# Designing a Helical Minibinder Against Artemin

Target, Artemin from a passerine bird (possibly one domain of it): MLGDNVTTGSPGTAELTEDLLLRAERSPPGGKVRKGRKPSRSTRGRNCHIRNLMVKVRDLGLGFNSDEIVLFKYCSGSCHRARSNYDLTLGSLLRQQLITPGPQERVLSHPCCRPTRYEAVSFMDVENTWQTVEKLSAAECSCIG
Starting binder, 80 residues: SNVEEAGEYLPKKERRRLKRGIREVLSEINVKDFKSLFELFKYVMKRIKKRYGVDLTPEVRLYIKLFLEEYLEELAEAAQ

Computed backbone of the complex, before any changes:
Amino acid sequence: MLGDNVTTGSPGTAELTEDLLLRAERSPPGGKVRKGRKPSRSTRGRNCHIRNLMVKVRDLGLGFNSDEIVLFKYCSGSCHRARSNYDLTLGSLLRQQLITPGPQERVLSHPCCRPTRYEAVSFMDVENTWQTVEKLSAAECSCIG
Amino acid sequence: SNVEEAGEYLPKKERRRLKRGIREVLSEINVKDFKSLFELFKYVMKRIKKRYGVDLTPEVRLYIKLFLEEYLEELAEAAQ
């Protein structure tokens, strides 16, 4: 896994949300986002993809006092099919014990299903204050590494 | 979509009524008159409650918010 938790995505979503309002000023009504692919009823743990969870703001673990529910999106899935020759070689060397990781060394021989872009999530707290949490939700998922 | 996911928390009849009501409110206003999504959200919630007598449960509020986000995104895309 890439353990890079400090990766930042796009600029803050609060600004993006306001930007969308300003852009809507110029656009005529209409325009529809086209549907994506339908889900498949095959085995679990297939390819890296985005998933949704309806979650109470209070359960986010961020300390907000809110009665609202938000949509949290996260990345899930396997990246074994996205392995490069590097990954396959490293895996072979580890299995043969030609590479022996140190006591606190972690070695991964596959990419990780991670957000490549993030989006903010906004909600109203119990004091009627609008809160925007940057980069809280995944916007796009891919195998990275 | 996000709107479709939020809609699953509402009974079908209520979801269709809410969707129609939001579209009706949006057809009566100019979204550019609003300074932010938050102001638009508050306005739409108030109109929906007043005109249609809808209880603003957390699920209804989430649906309205996501509907408005999608609506504004589609308008912005049409402007490009």

Artemin is a secreted neurotrophic factor of the GDNF family. All structures and binding outcomes here come from a structure prediction model, not from experiments.

The target site is mostly β-strand. One region holds N52, M54, I69, V70, L71 and K73, with D67 and E68 in a neighboring loop. Another holds S122, M124, N128 and W130. The surface is largely greasy, with charge at its edges.

The binder meets it with three helices. From helix 1, N2 and E5 touch L71, E5 also reaches N52, and Y9 covers M54. From helix 3, F38 contacts M124 and W130, and F41 contacts W130. From helix 4, P58 and E59 lie against I69, L62 sits among M54, I69 and V70, and L66 meets L71. R61 forms a salt bridge with E68, while the K65 side chain hydrogen-bonds to the backbone of S122 and touches W130.

## R61Y and K65E

This double mutant changes two polar anchors on helix 4, and computed binding goes down sharply. Before the mutations, R61 pairs with E68 and K65 holds the S122 backbone and W130. Afterwards the model settles on no reliable placement for either new side chain, so no replacement contacts can be read. A likely reason is charge: both mutations remove a positive group, and one adds a negative group near an acidic loop. The two effects cannot be separated here. The starting design remains the best.

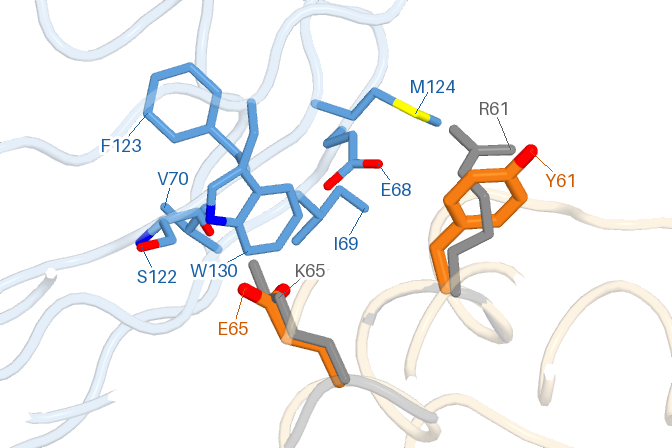
Close-up of R61Y and K65E near target residues E68, I69, V70, S122, F123, M124 and W130, with old side chains gray, new ones orange and the target blue. In every panel, a dashed line is a polar contact in that particular model; the text follows the consensus of the predictions, so the two can differ.

## N2W

N2, near the start of helix 1, touches L71. The mutation N2W is predicted to destabilize the complex. W2 gains neighbors, reaching I50, N52, L71 and K73, but the binder shifts: E5 loses N52 and K65 loses W130. The larger side chain probably buys its local contacts at the expense of others. The best design so far keeps N2.

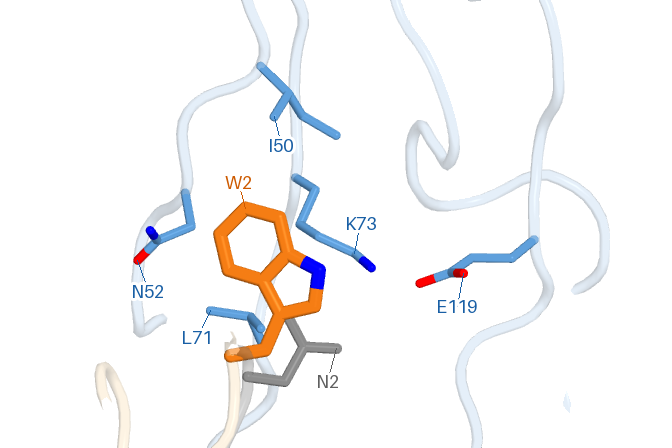
Close-up of N2W with target residues I50, N52, L71, K73 and E119.

## E4D

E4 is also on helix 1, but has no steady contact with the target. The mutation E4D brings a predicted gain, and D4 is carried forward. D4 makes no steady contact either, so the contacts at this position do not explain the result. The pose does shift, and in the new model N2 hydrogen-bonds to K73, F38 also touches N128, and L37 reaches W130. Whether these changes cause the gain is unclear.

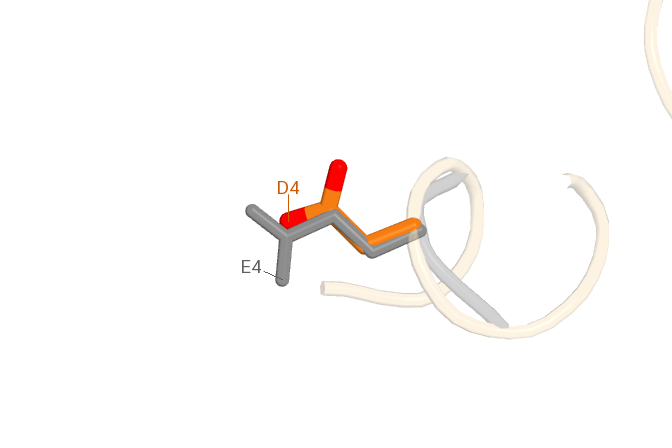
Close-up of E4D, with no target residue close enough to be drawn.

## F38H

On helix 3, F38 now lies against M124, N128 and W130. Replacing it with histidine, F38H, lowers computed binding. H38 keeps M124 and W130 but loses N128, and the pose shifts. Histidine is aromatic but smaller and more polar than phenylalanine, which probably suits this greasy patch less well. F38 stays in the best design so far.

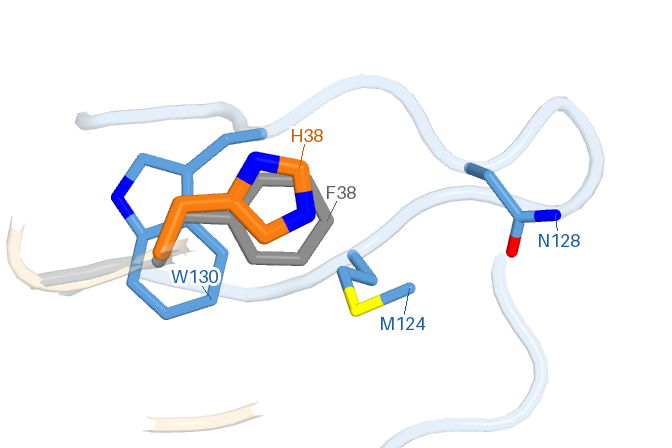
Close-up of F38H with target residues M124, N128 and W130.

## P11N and R61K

This mutant pairs a loop change, P11N, with a helix 4 change, R61K, and shows a large predicted loss. Residue 11 has no steady target contact before or after. At 61, lysine keeps the positive charge but makes only marginal contact with E68, where arginine had a salt bridge. K65 now pairs with E68 instead, and L37 touches the target's T17. Keeping the charge is evidently not enough to keep the contact, though P11N may share the blame. Both mutations are dropped.

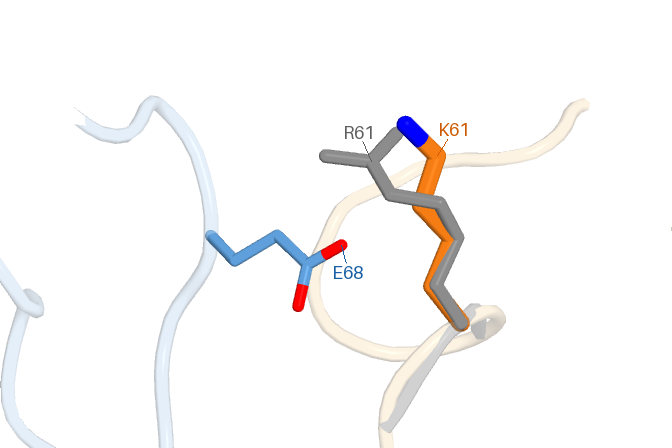
Close-up of R61K with target residue E68.

## F38Y and E59Q

Here one mutation falls on helix 3 and the other on helix 4, and together they are predicted to destabilize the complex. Y38 still meets M124 and W130, and its side chain hydrogen-bonds to the backbone of N128. Q59 lies against I69 just as E59 did. The new hydrogen bond does not bring a predicted net benefit, perhaps because the added hydroxyl is poorly suited to greasy surroundings. The pair alone cannot say which mutation matters more. The best design so far is unchanged.

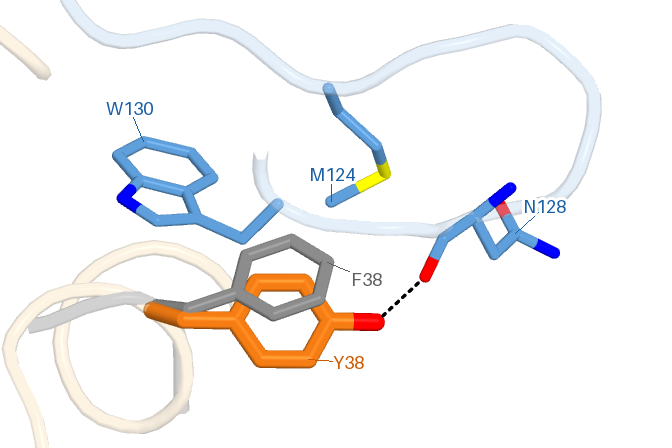
Close-up of F38Y with target residues M124, N128 and W130.

## N2Y and F38W

This mutant enlarges a side chain at each end of the interface, and computed binding falls steeply. N2 had touched L71 and hydrogen-bonded to K73; Y2 contacts N52, L71 and K73, but without that hydrogen bond. W38 keeps M124 and W130 and loses N128. Elsewhere, E5 loses N52 and K65 loses W130, while L72 gains the target's L21. Added bulk may be what displaces the binder, but the loss belongs to the pair. Neither mutation is kept.

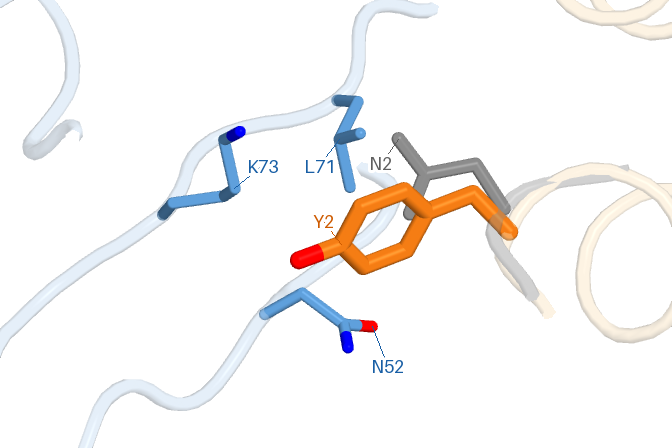
Close-up of N2Y with target residues N52, L71 and K73.

## P58Y

P58, at the start of the helix 4 contacts, rests on I69. The mutation P58Y produces a large predicted loss, even though Y58 touches more of the target: D67, E68 and I69. The pose shifts as well. Tyrosine is much larger than proline, so it may crowd this spot. More contacts at one position need not mean a better complex. P58 is retained.

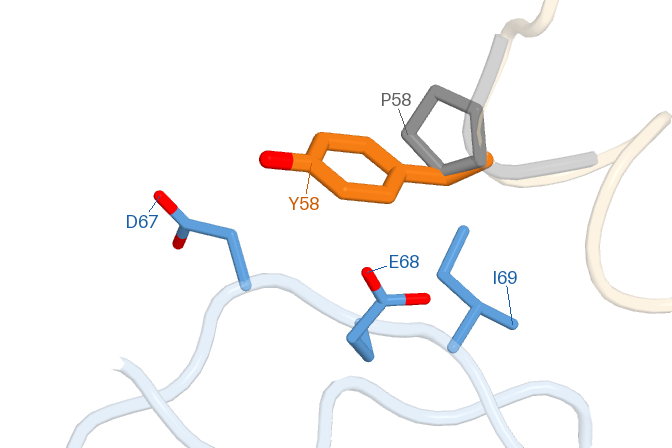
Close-up of P58Y with target residues D67, E68 and I69.

## F38Y

This mutant tests F38Y by itself, and computed binding drops heavily. Y38 keeps M124 and W130 but loses N128, and here no hydrogen bond appears in its place. Since nothing else is mutated, the loss can be assigned to this substitution. The added polar hydroxyl is the likely problem, as the ring itself is preserved. The best design so far still has F38.

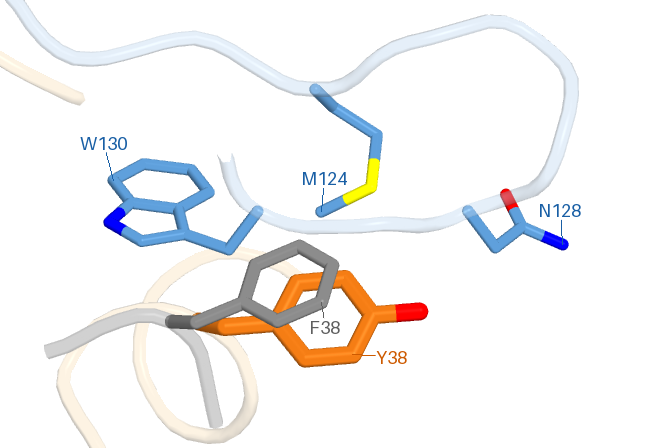
Close-up of F38Y with target residues M124, N128 and W130.

## R61F

The mutation R61F swaps the helix 4 arginine for a greasy ring and is predicted to destabilize the complex severely. The salt bridge with E68 disappears, leaving F61 with only slight contact there. K65 turns to E68 in the shifted pose, yet this does not rescue the prediction. An uncharged side chain cannot answer the charge on E68, which probably accounts for much of the loss. R61 remains.

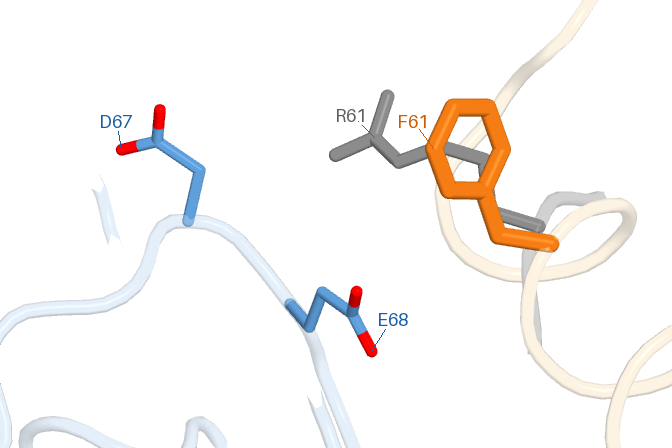
Close-up of R61F with target residues D67 and E68.

## R61E

With R61E, the same position changes from positive to negative, and the predicted loss is again large. E61 has no steady contact with the target. K65 once more forms a salt bridge with E68, without making up the difference. Like charges repel, so a glutamate facing E68 is an unfavorable choice. The best design so far keeps its arginine.

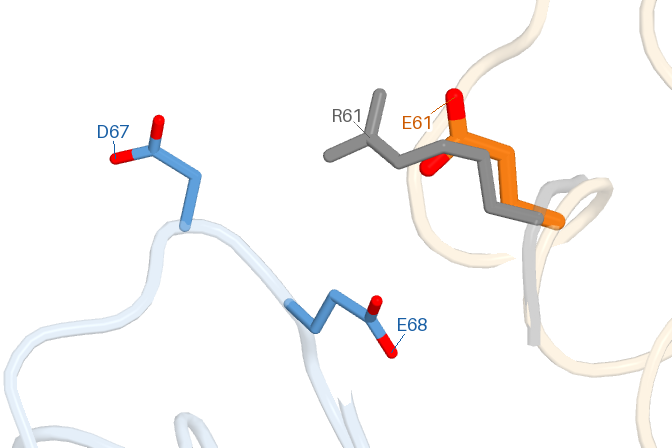
Close-up of R61E with target residues D67 and E68.

## Y9I and R61K

This mutant combines Y9I on helix 1 with R61K on helix 4, and computed binding goes down. I9 still covers M54, as Y9 did. K61 touches E68 only marginally, and K65 takes over the salt bridge. The visible change is therefore at 61, where lysine again fails to replace arginine's contact, but a contribution from Y9I cannot be excluded. Neither mutation is carried forward.

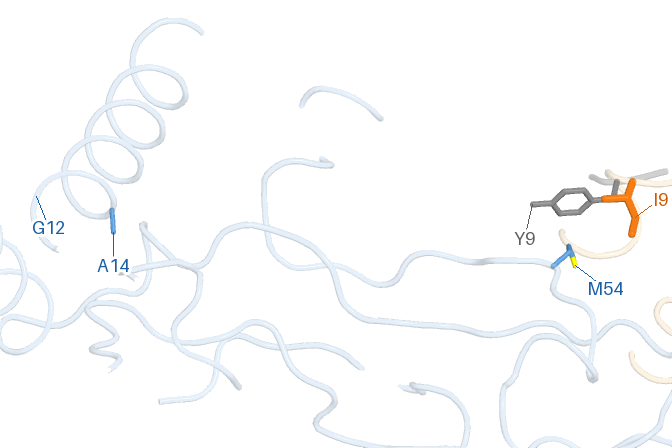
Close-up of Y9I with target residues G12, A14 and M54.

## L37P

L37 sits on helix 3 beside F38 and touches W130. The mutation L37P causes a large predicted loss. P37 leaves W130 and instead meets L16, T17 and E18 of the target, in a shifted pose. Proline fits poorly within a helix, which offers a plausible reason. L37 stays in place.

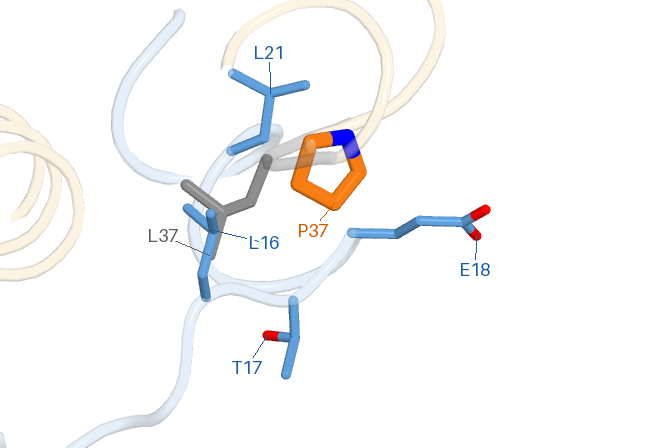
Close-up of L37P with target residues L16, T17, E18 and L21.

## F38L and L66D

One mutation trims the helix 3 aromatic; the other puts a charge on helix 4 where L66 meets L71. Computed binding falls far below that of the best design so far, and neither new side chain has a dependable modelled position. Aspartate is a poor chemical match for greasy L71, and leucine lacks the aromatic ring of F38. Either could contribute, and the pair does not show how much. Both are rejected.

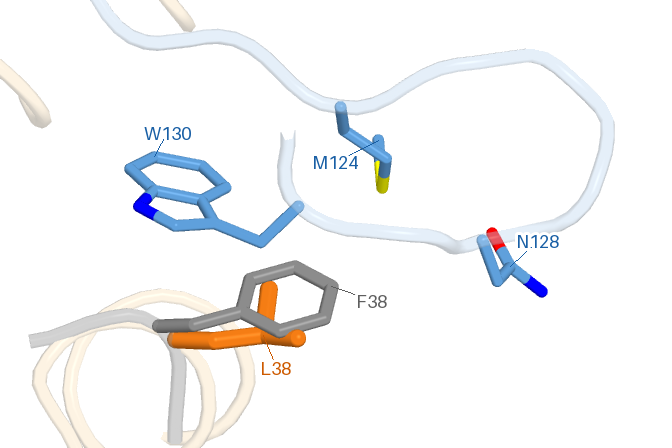
Close-up of F38L with target residues M124, N128 and W130.

## L37F and E59K

This mutant places a larger, aromatic side chain at 37 on helix 3 and reverses the charge at 59 on helix 4. It is predicted to stabilize the complex, and both mutations join the best design so far. F37 keeps the contact with W130, while K59 moves from I69 to M54. An aromatic ring suits W130, which may help, but the gain belongs to the pair. The contacts do not show what each mutation adds.

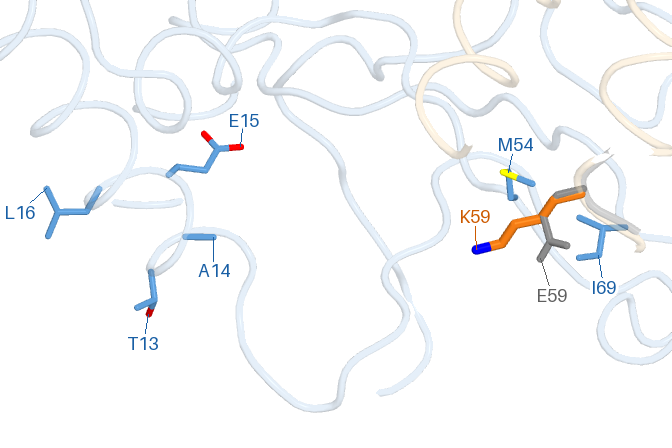
Close-up of E59K with target residues T13, A14, E15, L16, M54 and I69.

## F38Y and M45L

F38Y returns, now with M45L further along helix 3, and the outcome is a predicted loss. Y38 keeps M124 and W130 but not N128. M45 had only a fleeting contact with M124, and L45 has none that is steady. The tyrosine result agrees with the single mutant, while the effect of M45L remains unresolved. F38 and M45 stay.

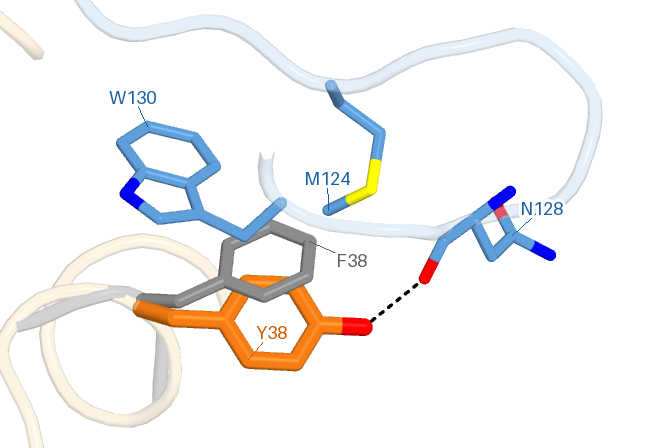
Close-up of F38Y with target residues M124, N128 and W130.

## F37Y and L62A

This mutant adds a hydroxyl at 37 and cuts back L62, which sits among M54, I69 and V70. The predicted loss is large, and the model gives no trustworthy position for either new side chain. Alanine is much smaller than leucine, so it offers less greasy surface; tyrosine is more polar than phenylalanine. The two contributions cannot be divided. The best design so far keeps F37 and L62.

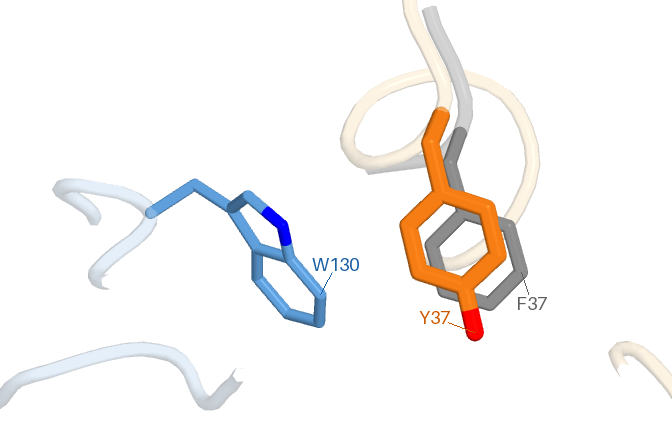
Close-up of F37Y with target residue W130.

## The resulting design

The overall best is the mutant carrying E4D, L37F and E59K. Its computed binding is far better than that of the starting design, and its interface is predicted with confidence.

Final binder: SNVDEAGEYLPKKERRRLKRGIREVLSEINVKDFKSFFELFKYVMKRIKKRYGVDLTPKVRLYIKLFLEEYLEELAEAAQ

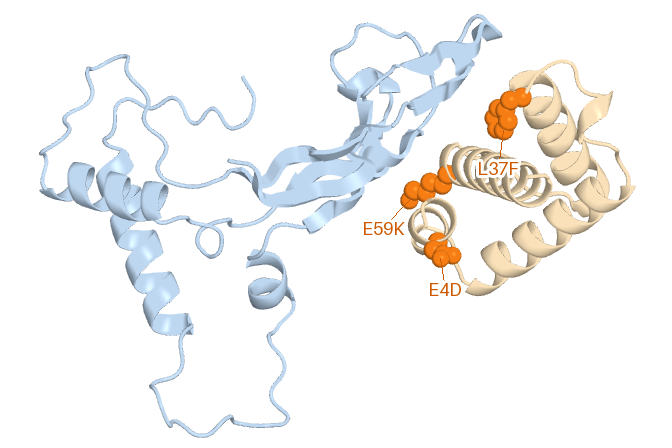
The whole final complex, with the target pale blue, the binder pale orange and the side chains that differ from the start shown as orange spheres.

## What this target wants from a binder

Around M124, N128 and W130, the predictions favor greasy aromatic side chains from helix 3. Phenylalanine at 38 outperforms every alternative tried, and tyrosine fails there even alone. Phenylalanine at 37 accompanies a predicted gain, though only alongside E59K; proline there is best avoided. F41 also touches W130 but was never varied.

Facing E68, the predictions favor arginine at 61. Phenylalanine and glutamate each fail alone, and lysine fares poorly in both pairs that contain it. K65 adds a polar hold on S122, and its one replacement, glutamate, was tested only alongside R61Y.

Over M54, I69, V70 and L71, the modelled interface relies on L62 and L66, which are sensible to keep greasy, although their mutations were tested only in pairs. Compact P58 is favored over tyrosine. At position 2, small, polar asparagine is favored over tryptophan, and tyrosine also did poorly, though only together with F38W.

Two cautions follow. A bulky side chain can gain contacts locally while the predicted complex gets worse, and a residue without steady contacts, such as D4, can still matter to the prediction.